Researcher: The target is a carrier domain-containing protein from Actinomycetes.

Target sequence: MTSPDNTTTSPETLRALEEVYAAVKRVRRDLRPSDRIVQDLEIDSLATLEILLGLEERFQVSLVDNVRAAGVTTVGDLVALLDELRAGRPS

Starting minibinder sequence: SPKMLAAFRELLRRLRADPDPAFRDLGDNVGAKVAAMPDPESDASLREGFDMIIAKGFYLLFKDPNASPATRKRAKAFLRLTYKLLREAEQ

Modeller: All structures and outcomes here are computed predictions, and none comes from a binding measurement.

Researcher: The first step is Y83→L, in helix 4 of the binder. How does it fare?

Modeller: It ranks worse, so the starting sequence remains the working design. Y83 rests against the target's E50, L53 and E57 and forms a hydrogen bond with E57. Leucine has neither the ring nor the hydroxyl, which may account for the loss. The variant cannot be placed on the target with confidence, however, so its contacts are unknown.

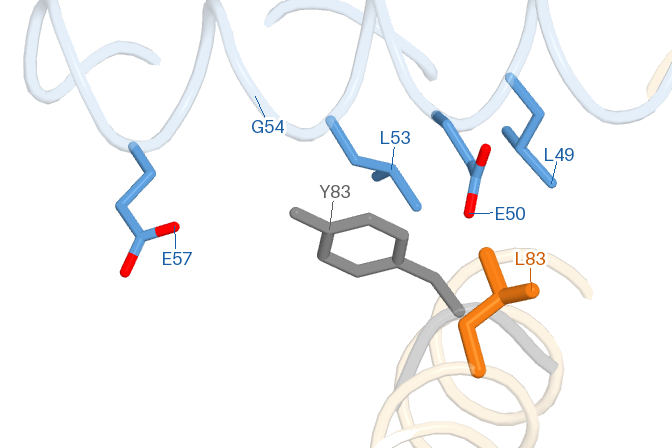
Y83→L with target L49, E50, L53, G54 and E57, showing the old side chain in gray, the new one in orange and target residues in blue. Each close-up shows one of several predicted models, with close polar atoms joined by dashes; a bond that most other predictions lack is treated as absent in the text.

Researcher: What about E90→R, in the loop after the binder's helix 4?

Modeller: That ranks far better and becomes the working design. E90 puts a negative charge near the target's negative E50, whereas arginine forms a salt bridge with it. Turning repulsion into attraction is the likely benefit. Elsewhere, binder R47 gains a salt bridge with target D44.

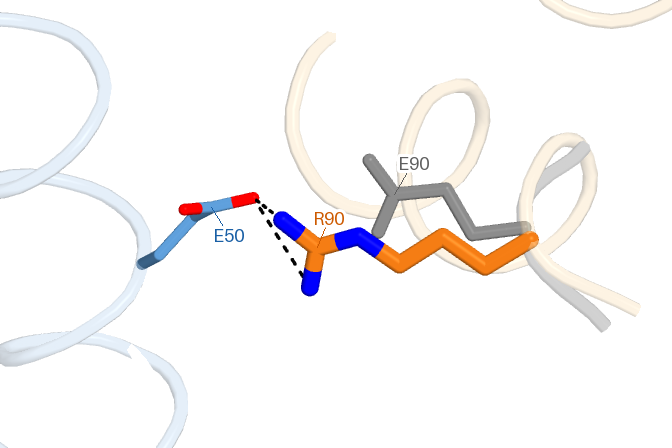
E90→R beside target E50.

Researcher: With R90 in place, what does F62→Y do in helix 3?

Modeller: It is computed to be favorable and is carried forward. Phenylalanine lies against the target's A69 and A70. Tyrosine instead meets target V67 and R68 and makes a hydrogen bond to the backbone of V64. The added hydroxyl probably supplies a polar anchor while the ring continues to provide packing.

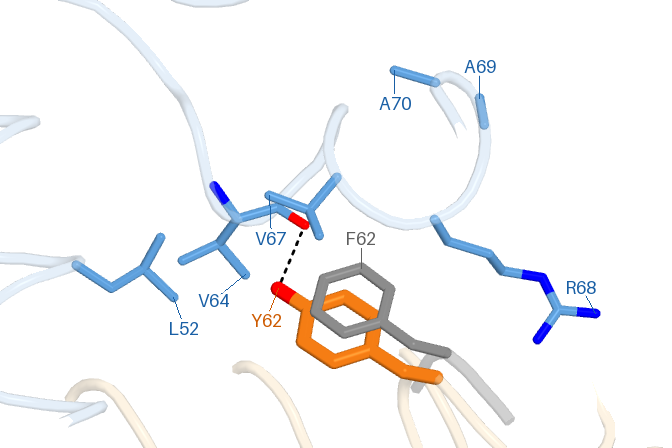
F62→Y among target L52, V64, V67, R68, A69 and A70.

Researcher: How does R47→M, also in helix 3, compare?

Modeller: It ranks far lower, and R47 stays. Both side chains contact target L46, although with methionine the binder's D51 no longer rests against target D44. Removing a positive charge near these two acidic residues may matter. But R47 shows no salt bridge in the current working design, so the contacts only partly explain a drop this large.

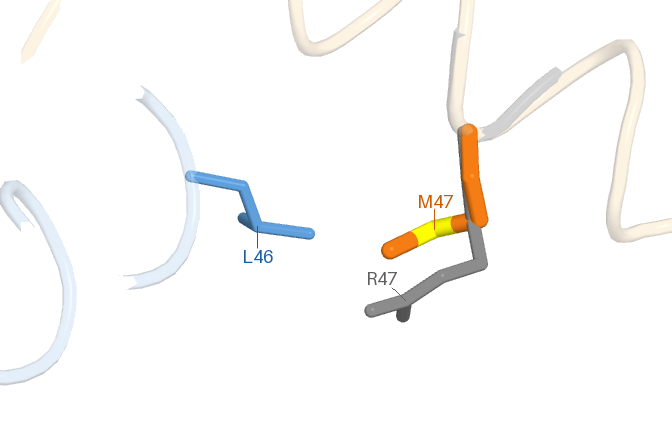
R47→M next to target L46.

Researcher: And L61→V, further along that helix?

Modeller: The ranking is essentially unchanged, and the working design keeps leucine. L61 only grazes the target's V64 and R68, and valine still brushes V64. With so little contact, shortening this side chain seems to cost little.

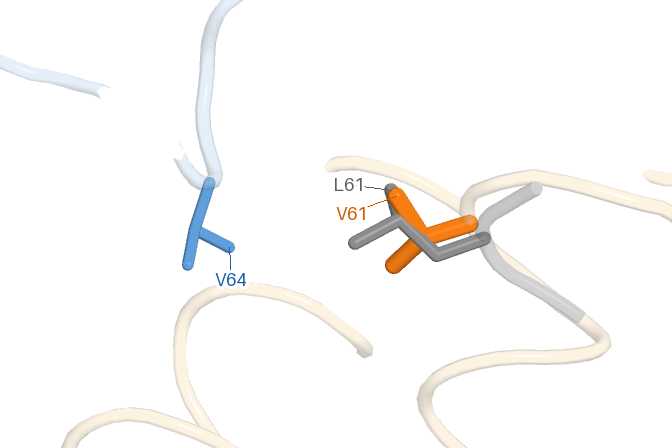
L61→V near target V64.

Researcher: What happens with R90→V in the binder's loop?

Modeller: The variant is expected to be a weaker binder and is set aside. The salt bridge to target E50 disappears, and valine finds no lasting contact in its place. A short, nonpolar side chain presumably has little to offer that carboxylate.

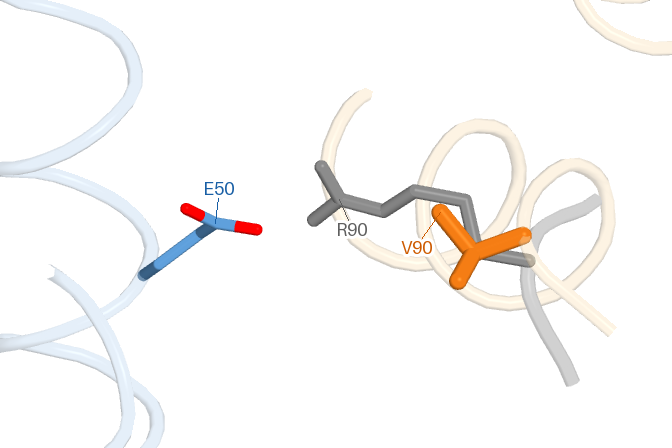
R90→V shown with target E50.

Researcher: How does the complex respond to F58→S in helix 3?

Modeller: The edit is predicted to destabilize it greatly, so F58 is retained. The ring covers S45, T48, L49 and L52 along a target helix. Small, polar serine would probably leave much of that patch uncovered, though there is no reliable model of how this variant sits.

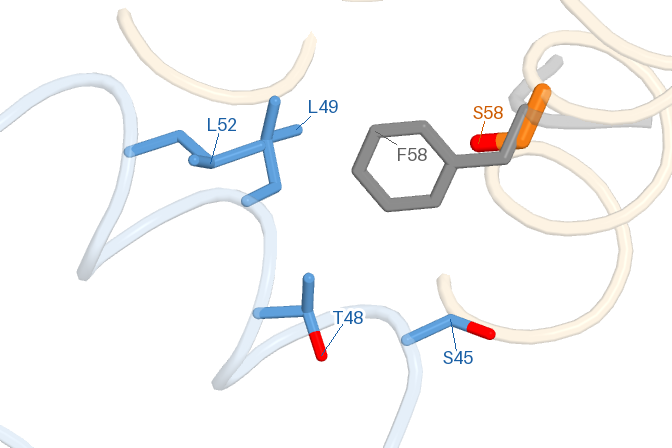
F58→S with target S45, T48, L49 and L52.

Researcher: Where does R87→Y, in helix 4, rank?

Modeller: Far lower than the working design, which keeps arginine. R87 forms a salt bridge with target E57, while tyrosine makes no consistent contact with the target. Binder Y83 also loses both its hydrogen bond and its packing with E57. This suggests that R87 helps hold the target glutamate where Y83 can reach it.

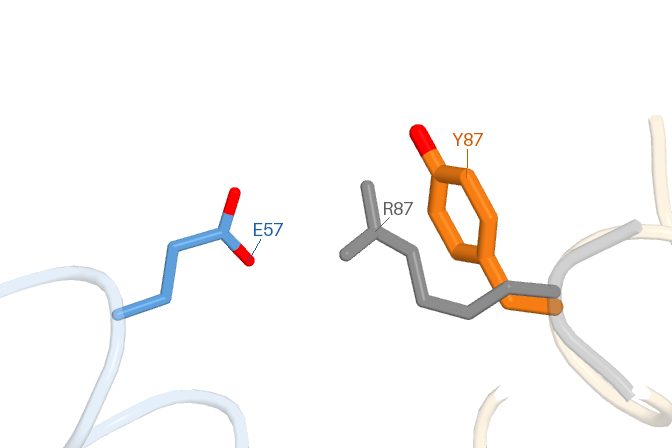
R87→Y alongside target E57.

Researcher: What is the result of R90→Q in the loop?

Modeller: It is computed to be about neutral, and R90 remains. Glutamine replaces the salt bridge to target E50 with a hydrogen bond, while binder K76 loses its packing against target D65. Taken with the glutamate and valine variants, this implies that position 90 benefits from a polar partner for E50 that does not repel it. A full positive charge appears unnecessary.

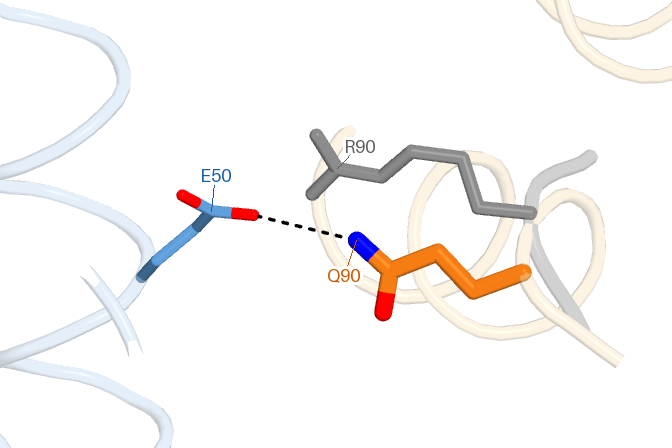
R90→Q beside target E50.

Researcher: The next step is T82→E, in helix 4. What is its effect?

Modeller: It is computed to be unfavorable and is not kept. Threonine sits against target L49, which glutamate hardly reaches. A carboxylate is costly to remove from water, so it is probably a poor neighbor for that leucine.

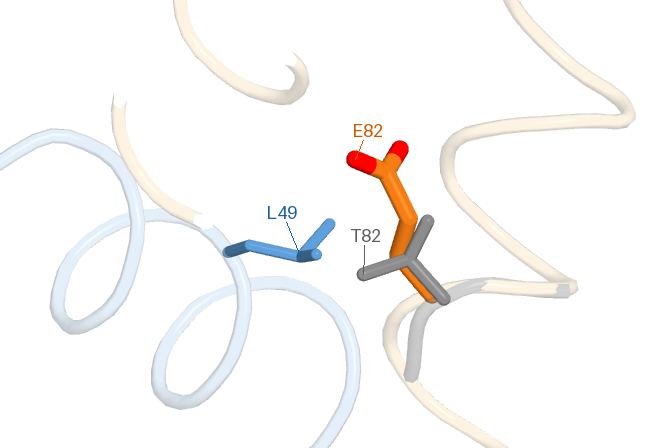
T82→E near target L49.

Researcher: Does D51→E, in helix 3, change the ranking?

Modeller: It ranks worse, so aspartate stays. D51 hydrogen bonds to the backbone of target S45 and L46 and nestles against D44 and S45, despite sharing D44's charge. Glutamate preserves all of this and adds another hydrogen bond to S45, so the contacts do not explain the result. Possibly the shorter side chain fits the start of the target helix with less strain.

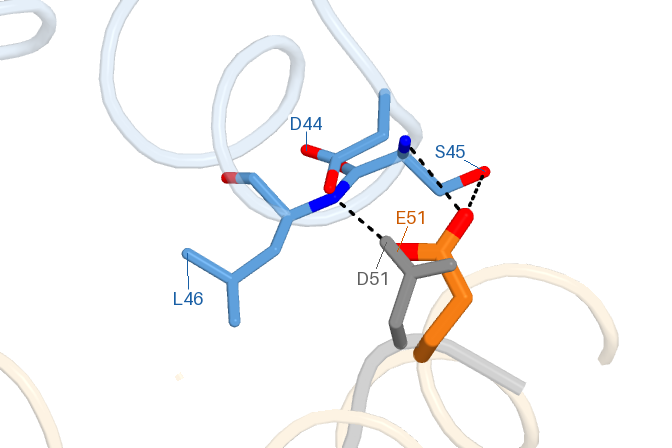
D51→E with target D44, S45 and L46.

Researcher: What about R47→I, one helical turn earlier?

Modeller: That is predicted to destabilize the complex, and the working design is unchanged. Arginine lies against target L46, but isoleucine only skims it. As with methionine, binder D51 loses its packing against target D44. Both hydrophobic replacements fall short, which suggests that arginine's charged tip contributes as well as its long stem.

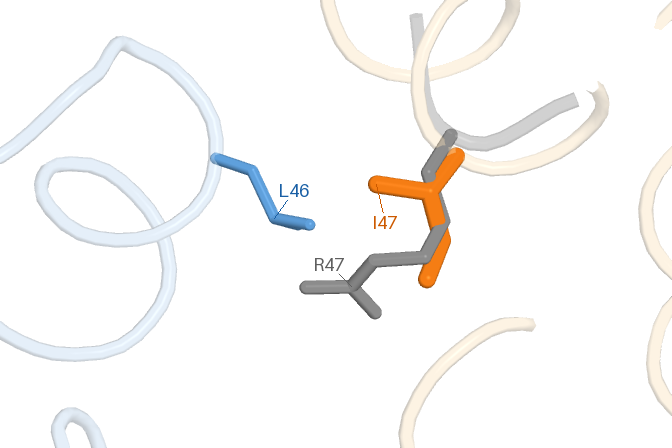
R47→I next to target L46.

Researcher: How does Y62→R fare in helix 3?

Modeller: It is expected to be a much weaker binder, so Y62 is kept. Tyrosine bonds to the backbone of target V64 and leans on V67 and R68. Arginine bonds to the backbone of target L63 and V64, with its packing shifted to V64 and A70. Those contacts alone do not account for the large loss. Since phenylalanine and tyrosine both do better, the aromatic ring may be what matters.

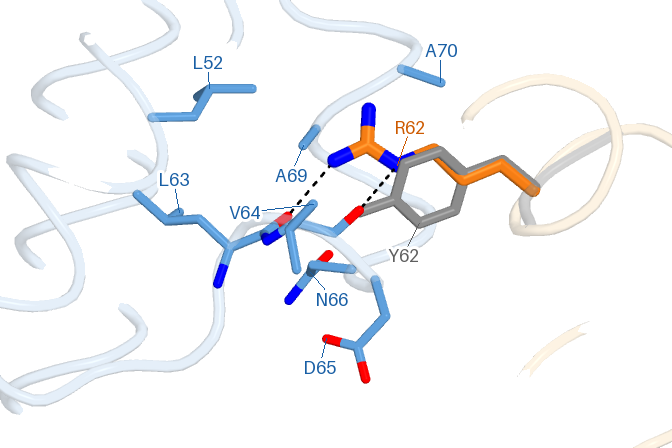
Y62→R, with the old binder overlaid on the new pose, among target L52, L63, V64, D65, N66, A69 and A70.

Researcher: And F58→W, in the same helix?

Modeller: It ranks far worse and is dropped. Tryptophan is aromatic too, but may be too bulky for the space phenylalanine fills between target S45, T48, L49 and L52. That remains an inference, because the variant's predicted placement is too uncertain to interpret.

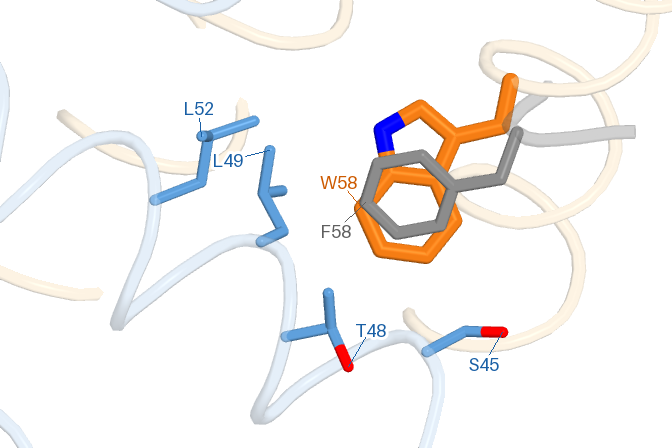
F58→W with target S45, T48, L49 and L52.

Researcher: What does F58→L do at that position?

Modeller: It is computed to be strongly unfavorable, and phenylalanine again stays. Leucine fails to keep hold of the patch that the ring covers. Binder D51 also loses packing with target D44, and binder Y83 with target L49 and E57, although binder Y62 gains contact with target D65. Hydrophobicity alone seems insufficient, and the size and flat shape of F58 may help seat both binder helices.

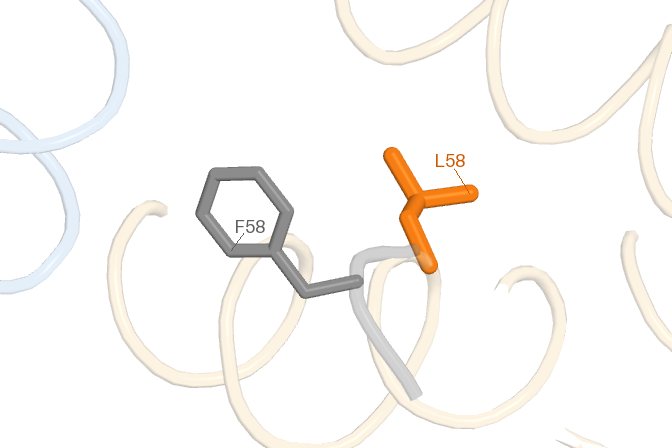
F58→L, with the old binder overlaid on the new pose.

Researcher: What comes of K76→V, in helix 4?

Modeller: It ranks far higher and joins the working design. Lysine contacts the target's V64 and D65 and forms a salt bridge with D65, whereas valine keeps only the packing against D65. The gain is therefore not evident from the contacts. One possibility is that a compact side chain fits here without the cost of immobilizing and partly burying a flexible, charged lysine.

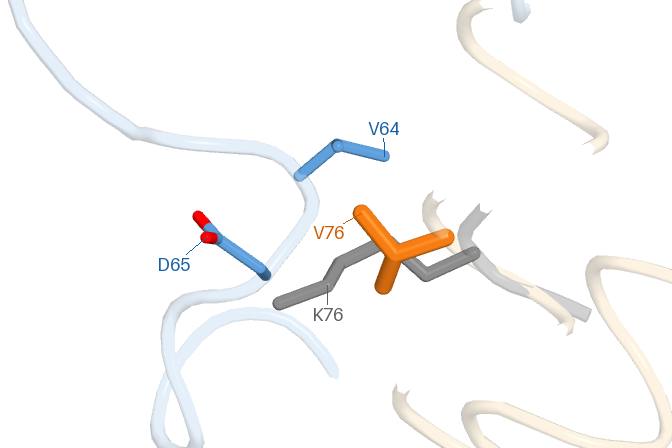
K76→V beside target V64 and D65.

Researcher: Which design is best overall?

Modeller: The one carrying E90→R, F62→Y and K76→V. It ranks far better than the start, and its interface is predicted with confidence.

Final sequence: SPKMLAAFRELLRRLRADPDPAFRDLGDNVGAKVAAMPDPESDASLREGFDMIIAKGFYLLYKDPNASPATRKRAVAFLRLTYKLLREARQ

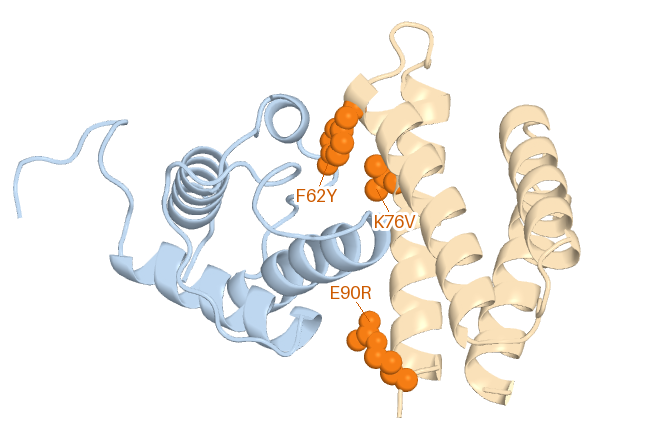
The whole final complex, with the target in pale blue, the binder in pale orange and the side chains that differ from the start as orange spheres.

Researcher: What does this target want from a binder?

Modeller: The predictions favor a closely fitted hydrophobic center bordered by partners for the target's acidic residues. In binder helix 3, I54 and F58 cover the surface around target L46, L49 and L52, and phenylalanine is strongly preferred to serine, leucine or tryptophan at 58. From helix 4, L79 and T82 meet target L49, and L86 meets target L46.

Tyrosine is favored at binder positions 62 and 83, where it combines packing with a hydrogen bond. In the final design, Y62 bonds to the backbone of target V64 and lies against A69 and A70, while Y83 bonds to target E57.

Around that center, binder R47 pairs with target D44, binder R80 with target E56 and D65, and binder R87 with target E57. Position 90 accepts arginine or glutamine opposite target E50. Aspartate is preferred to glutamate at 51, where the binder grips the target's backbone, and valine to lysine at 76, so not every salt bridge is worth keeping.

The predictions argue against glutamate at binder positions 82 and 90, against losing the ring at 58, 62 or 83, and against trading the arginines at 47, 87 or 90 for largely nonpolar side chains.